Editing a minibinder against an actinomycete NmrA-like protein

The target is an NmrA-like domain-containing protein from Actinomycetes, possibly just one domain of it: MHVRPTAFLDNPLFTTLAARSVAEDGVLRLPFGDGRTSPVSAEDVARVVTAVLEDPEPHLGQVLELTGPRSQDMNGVAGEFSRALDPPVTYEDVPMEEWIERVLCPAGLPPHVEQHIVTMARLHRENRYDRATHTVELVTGRPAETVEEFVVRHAALYA

The starting design is a 63-residue minibinder: MSSSRGPEIEIFPAEVEVGGRRLRFYVELEVEANLDEESLRRVREEVKEMIARILRRARRELR

Structure prediction before any mutation:
Amino acid sequence: MHVRPTAFLDNPLFTTLAARSVAEDGVLRLPFGDGRTSPVSAEDVARVVTAVLEDPEPHLGQVLELTGPRSQDMNGVAGEFSRALDPPVTYEDVPMEEWIERVLCPAGLPPHVEQHIVTMARLHRENRYDRATHTVELVTGRPAETVEEFVVRHAALYA
Amino acid sequence: MSSSRGPEIEIFPAEVEVGGRRLRFYVELEVEANLDEESLRRVREEVKEMIARILRRARRELR
Repeated sequence: MHVRPTAFLDNPLFTTLAARSVAEDGVLRLPFGDGRTSPVSAEDVARVVTAVLEDPEPHLGQVLELTGPRSQDMNGVAGEFSRALDPPVTYEDVPMEEWIERVLCPAGLPPHVEQHIVTMARLHRENRYDRATHTVELVTGRPAETVEEFVVRHAALYA
Repeated sequence: MSSSRGPEIEIFPAEVEVGGRRLRFYVELEVEANLDEESLRRVREEVKEMIARILRRARRELR
């Protein structure tokens, strides 16, 4: 049985790196252009794994592609941040090279993490994460956590 | 440019024993292939740690 998560909500792209501009400017400043994404929480991946381990037979030999509940552009994602936080959050696209220089590098992450994050950001910009499955709900009986719900659970990160 | 490889899907095997049965599953994750060998080793170790955390959580919920 294969578990195939999409981009994680817990990734620094949506947490550490997003949190600064959200807290300081009310802006989700990322280089994603018009890219669409349906990121999944590590909590939901753990819930799926738990359900499979409790009842493995229906899942044997399958590929479980795990996403959040909907794929949306970054204006939609910023809308979810706005519903979770006060004041409202808007999305500001920036060119990849400018974002690397002004946001990513100053965060002081290890070089191998920086390179991985650059790749993930580029893939978002190239619209390579535009997909949504309902696998979390089908396996666990509950919908995958939304961006809004994740941000509510981690509200202190964005303050 | 020779750096056009981009991310590759890497398969991470995991094995768990449940009710006397040995269950094998695989986590498929994208790994940046344009890193030097030391950096690739560190990324792979971090991915293994993430998988281990997911498994520990799942096992706690089974008890």

The binder has two strands and a helix. Its second strand pairs with the target's backbone at Met1 and Val3. Its helix runs from target His112, past Phe8, to the target helix bearing Glu43, Ala46 and Leu53. Every structure and binding effect here comes from computation, not measurement. Each design is made from, and compared with, the best so far, called the working design.

1. Q: Binder Tyr26, on the second strand, makes the backbone hydrogen bonds to target Met1 and Val3 and rests against His2. How would you characterise the predicted effect of Y26H?

A: Unfavourable: predicted binding suffers, and the edit is dropped. No reliable pose emerges. Histidine offers the same backbone groups, so tyrosine's larger ring or stronger preference for strands may be what matters.

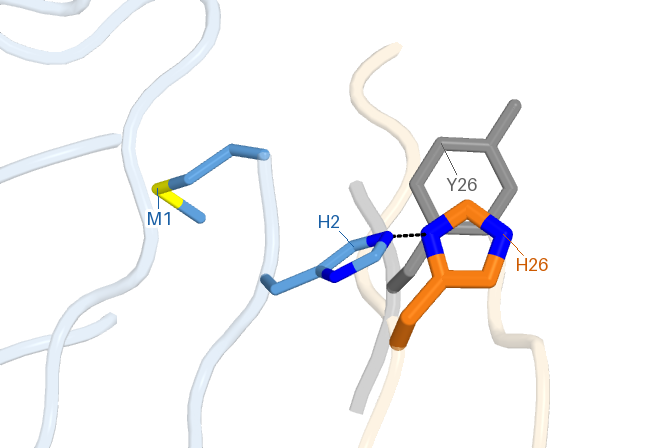
Y26H near target Met1 and His2, with the old side chain gray, the new one orange and target residues blue. Dashes in these pictures mark polar contacts in a single prediction; the text goes by what most predictions agree on, which may be fewer bonds.

2. Q: Binder Ala58, in the helix, touches target Val49 and Thr50. Is A58W expected to make the binder stick better?

A: Yes, predicted binding improves, and this becomes the working design. The pose shifts, with Trp58 lying against target Glu43, Ala46 and Arg47 and hydrogen-bonding to Glu43. The indole probably helps by covering more surface while offering an NH to the acid, though contacts elsewhere change too.

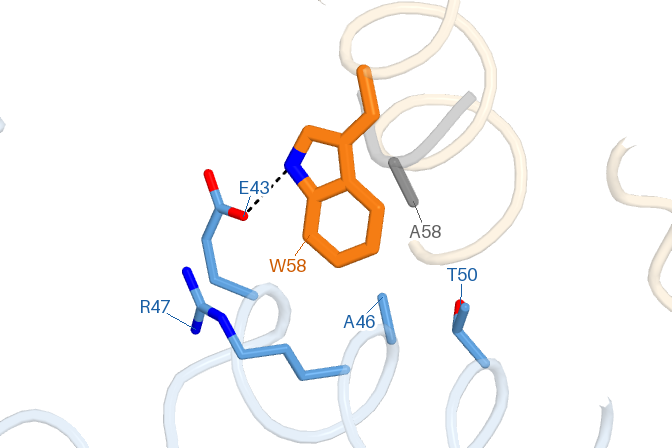
A58W with target Glu43, Ala46, Arg47 and Thr50, the old binder overlaid on the new pose.

3. Q: Binder Pro7, on the first strand, touches target Leu123 and Arg128, while binder Arg42, in the helix, meets target His112. Which way does predicted binding move with P7V and R42L together?

A: Sharply upward, and both edits are kept. Val7 touches Leu123 and Leu42 lies against His112. Valine suits a strand better than proline, and leucine offers the histidine ring an uncharged surface. Either could help, and the credit cannot be divided.

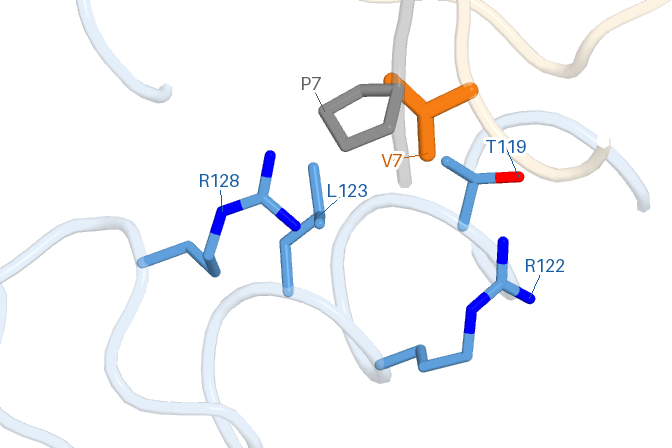
P7V with target Thr119, Arg122, Leu123 and Arg128.

4. Q: Binder Glu28, on the second strand, hydrogen-bonds to target His2 and the Val3 backbone and forms a salt bridge with Arg4. Is E28D a good or bad idea for predicted binding?

A: A good idea: computed affinity rises, and the edit is carried forward. Asp28 makes the same contacts, so they do not explain the gain. Perhaps the shorter acid gives up less freedom in making them.

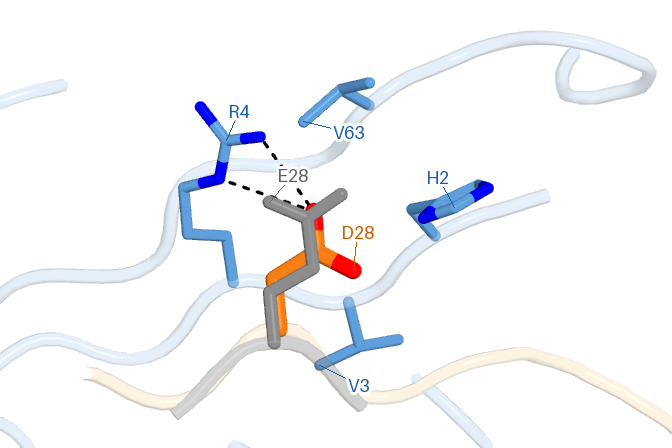
E28D with target His2, Val3, Arg4 and Val63.

5. Q: Binder Val18, on the first strand, sits against target Leu53. What is the modelled effect of V18I?

A: Strongly unfavourable: predicted binding falls a long way, and Val18 stays. Ile18 touches target Thr50 as well as Leu53, so added contact is no guarantee of improvement. The extra carbon may crowd a spot that valine already fills.

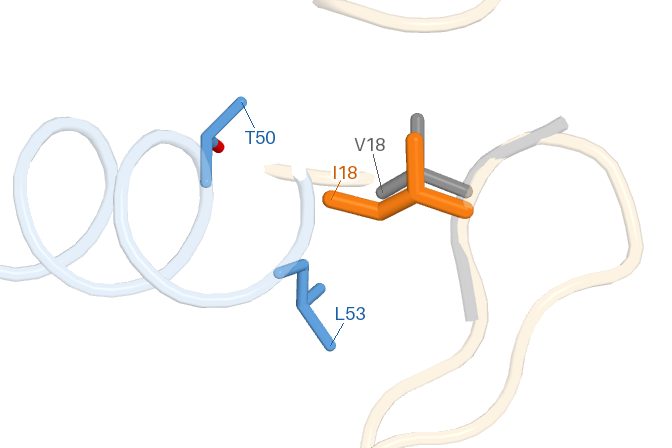
V18I with target Thr50 and Leu53.

6. Q: Binder Val43, in the helix, only grazes target His112. Should V43I give a tighter predicted hold?

A: Yes, modelled binding improves, and Ile43 joins the working design. It rests on target His116, and binder Ile51 gains contact with target Ala46, although the salt bridge from binder Glu30 to target Arg131 disappears. Here the extra carbon probably fills a gap.

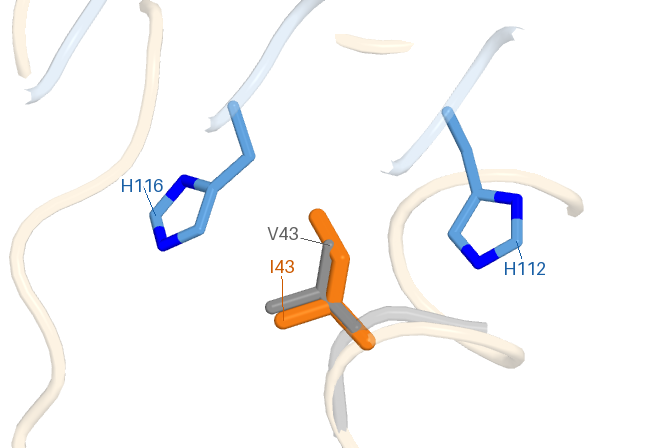
V43I with target His112 and His116.

7. Q: Binder Glu32, on the second strand, hydrogen-bonds to target Thr119 and forms a salt bridge with Arg122. In which direction does E32F move computed binding?

A: Steeply downward in the prediction, so Glu32 remains. Phe32 touches target Leu123 but can make neither polar interaction. Nonpolar contact seems a poor substitute for an acid beside a hydroxyl and a positive charge.

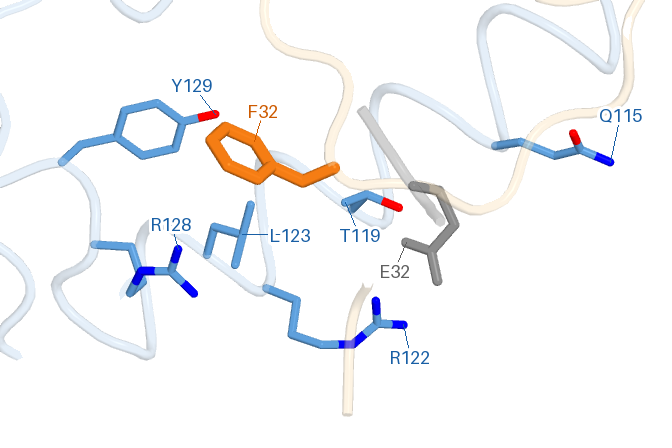
E32F with target Gln115, Thr119, Arg122, Leu123, Arg128 and Tyr129.

8. Q: Binder Glu61, near the end of the helix, now has no lasting contact with the target. For predicted binding, is E61L a good move or a bad one?

A: A bad one: expected affinity drops greatly, and the edit is discarded. Leu61 also stays clear of the target, so no direct contact explains this. Elsewhere, binder Val7, Val16 and Arg21 lose contacts while others gain them, suggesting an indirect effect on how the binder sits.

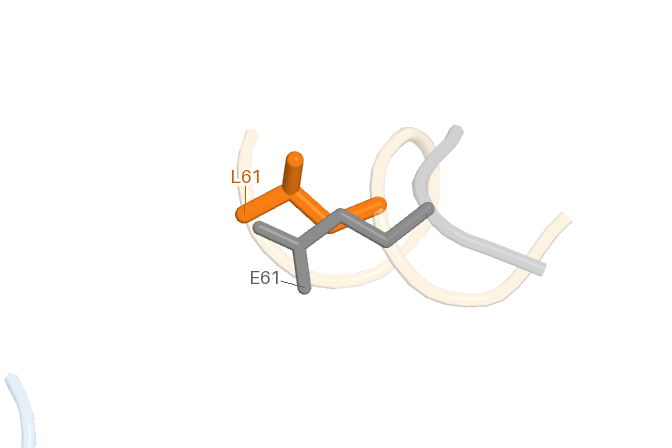
E61L, with the old binder overlaid on the new pose and no target residue near enough to draw.

9. Q: Binder Ile54, in the helix, lies over target Ala42, Glu43 and Ala46. Characterise the computed effect of I54V.

A: Neutral: predicted binding is essentially unaltered, and the working design keeps Ile54. Val54 covers the same residues, though binder Val18 loses touch with target Leu53. Either branched side chain appears sufficient for this patch.

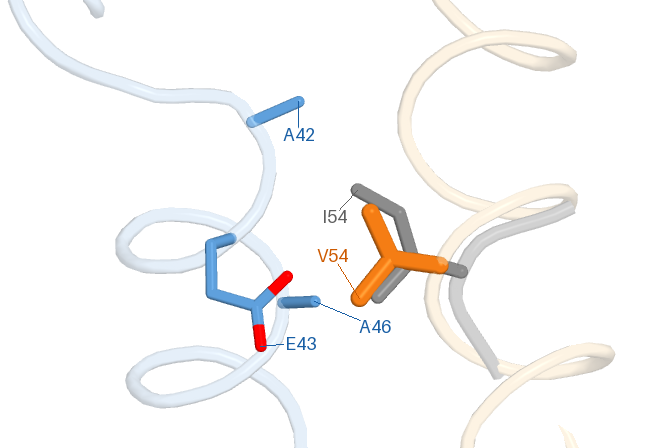
I54V with target Ala42, Glu43 and Ala46.

10. Q: Binder Leu42 rests on target His112. Does L42H help the binder stick in the model?

A: No, predicted binding is much worse, and Leu42 is retained. The model finds no dependable pose, leaving no new contacts to examine. A rigid, polar ring may be unable to replace leucine's nonpolar surface.

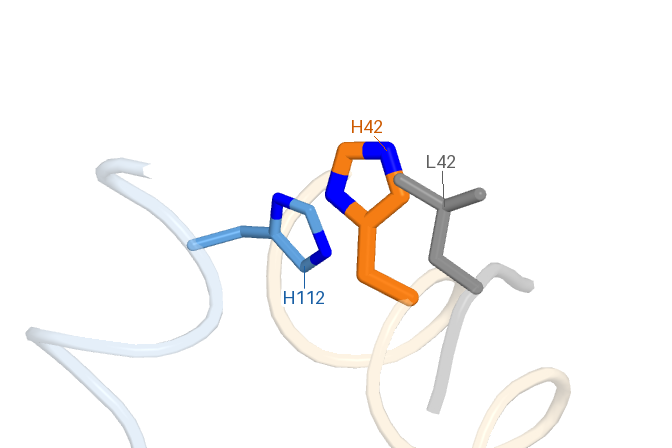
L42H with target His112.

11. Q: Binder Leu62, the next-to-last residue, no longer touches the target consistently. Where does predicted binding go with L62M?

A: Nowhere; it stays about flat in the model, and the edit is not adopted. Met62 makes no stable contact either. Exchanging similar nonpolar side chains off the interface probably disturbs little.

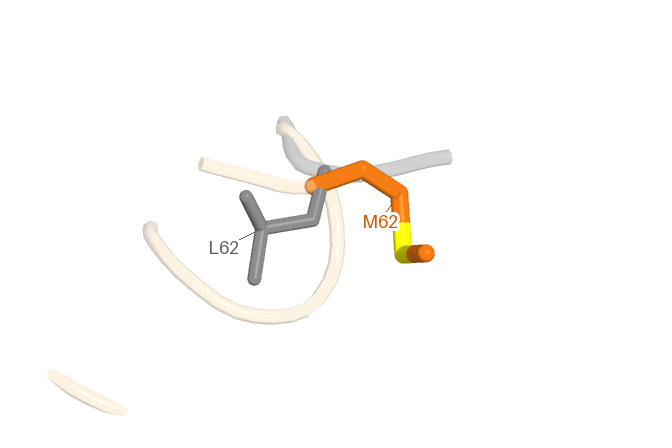
L62M, with no target residue near enough to draw.

12. Q: Binder Glu32 engages target Thr119 and Arg122. Binder Arg57, in the helix, forms a salt bridge with target Glu43 but also lies near the positive Arg153. Are E32F and R57L together a good or bad idea for modelled binding?

A: A bad idea: predicted affinity drops heavily, and neither edit is kept. The pose shifts, Phe32 meets target His116, Thr119, Met120 and Leu123, and Leu57 touches Ala46. This packing apparently fails to repay the lost salt bridges. E32F fares badly alone, so the share due to R57L is unclear.

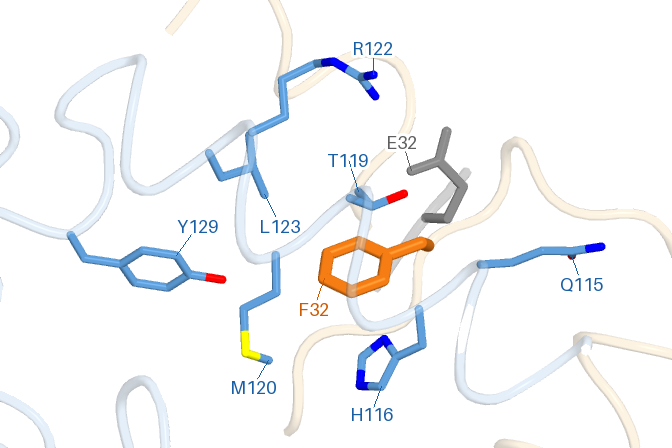
E32F with target Gln115, His116, Thr119, Met120, Arg122, Leu123 and Tyr129.

13. Q: Binder Ile11, on the first strand, just brushes target His2, and binder Glu32 still pairs with target Thr119 and Arg122. How would you describe the predicted effect of I11S with E32F?

A: Unfavourable: computed binding suffers, and both edits are set aside. Ser11 hardly reaches His2, while Phe32 rests on Thr119 without glutamate's polar interactions, again the likely cost. The contacts do not explain why the fall is milder than with E32F alone.

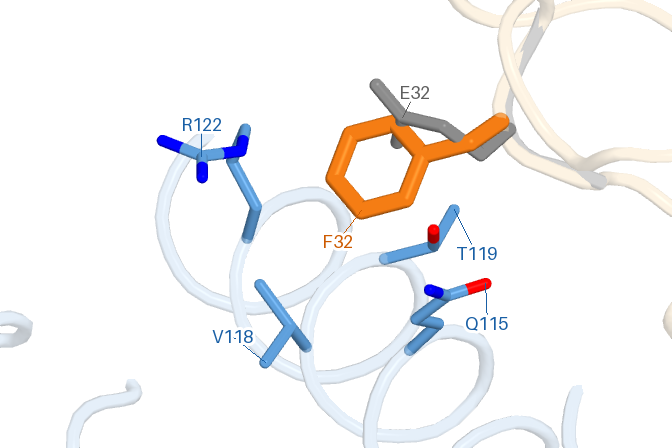
E32F with target Gln115, Val118, Thr119 and Arg122.

14. Q: Binder Glu38, early in the helix, has no persistent partner on the target. Is E38R predicted to strengthen binding?

A: No, modelled binding stays roughly where it was, as does the working design. Arg38 finds no partner either, which is probably why reversing the charge matters so little.

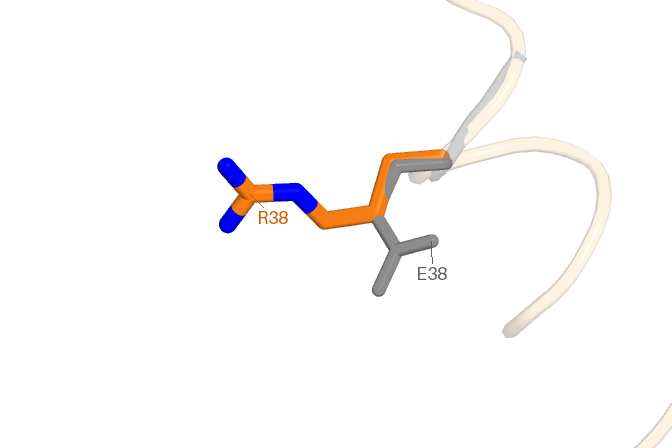
E38R, with no target residue close enough to show.

15. Q: Binder Met50, midway along the helix, nestles against target Phe8 and Ala42. Which direction does expected binding take with M50D?

A: Far downward in the prediction, and Met50 stays. No trustworthy pose is found. Aspartate would put a short, charged group against a nonpolar patch, probably losing packing and paying to shed its water.

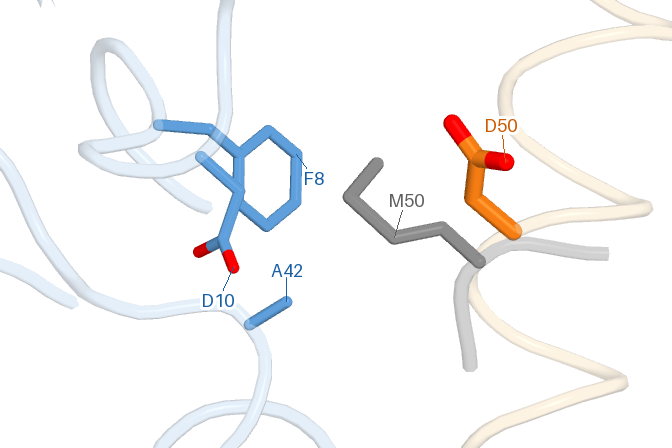
M50D with target Phe8, Asp10 and Ala42.

16. Q: Binder Leu42 remains in contact with target His112. Is L42T a good or bad idea for computed affinity?

A: A bad idea: predicted binding drops sharply, and the edit is rejected. Thr42 still touches His112, but binder Val7, Val16 and Arg21 lose contacts elsewhere. Threonine, like histidine, is more polar than leucine and less suited to a helix, and either property could matter.

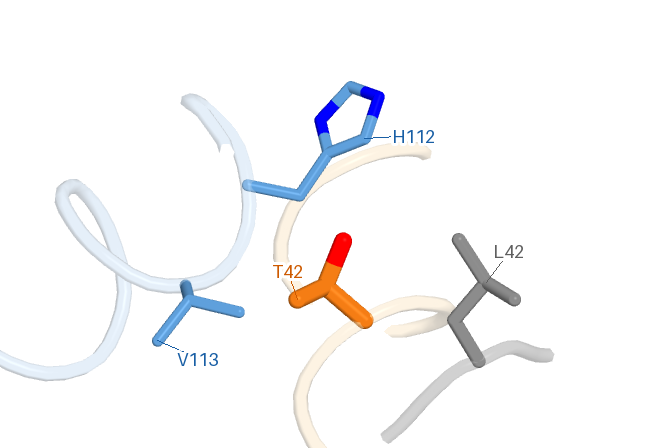
L42T with target His112 and Val113.

The best design overall carries P7V, E28D, R42L, V43I and A58W: MSSSRGVEIEIFPAEVEVGGRRLRFYVDLEVEANLDEESLRLIREEVKEMIARILRRWRRELR

It is predicted to bind far better than the starting design, and its interface is modelled with confidence.

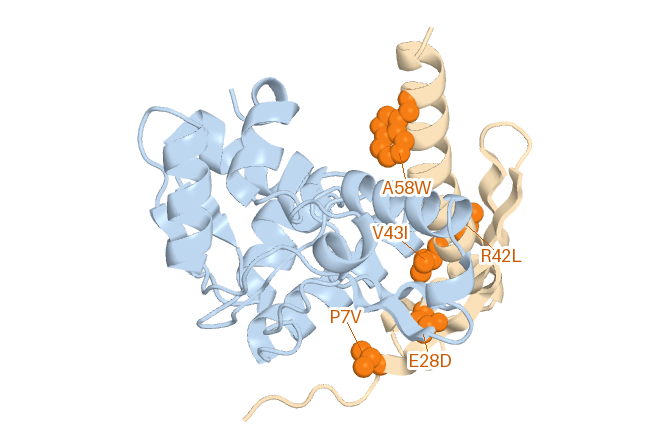
The final complex, with the target pale blue, the binder pale orange and side chains that differ from the start as orange spheres.

What does this target want from a binder? Along the binder's second strand, the predictions favor backbone pairing with target Met1 and Val3, tyrosine at 26, aspartate at 28 facing target His2 and Arg4, and glutamate at 32 facing target Thr119 and Arg122. On the first strand, they favor valine at 18 against target Leu53. Valine at 7 meets target Leu123, though its own contribution is never isolated.

Along the binder's helix, they favor mostly nonpolar side chains: leucine at 42 on target His112, isoleucine at 43 on His116, methionine at 50 on Phe8, and isoleucine or valine at 54 over Ala42 and Ala46. Tryptophan at 58 adds both packing and a hydrogen bond to target Glu43. Binder positions 38 and 62 tolerate the swaps tried.

The predictions argue against histidine at 26, phenylalanine at 32, histidine or threonine at 42, aspartate at 50 and the added bulk of isoleucine at 18. They also disfavor leucine at 61, a reminder that a residue can matter without touching the target.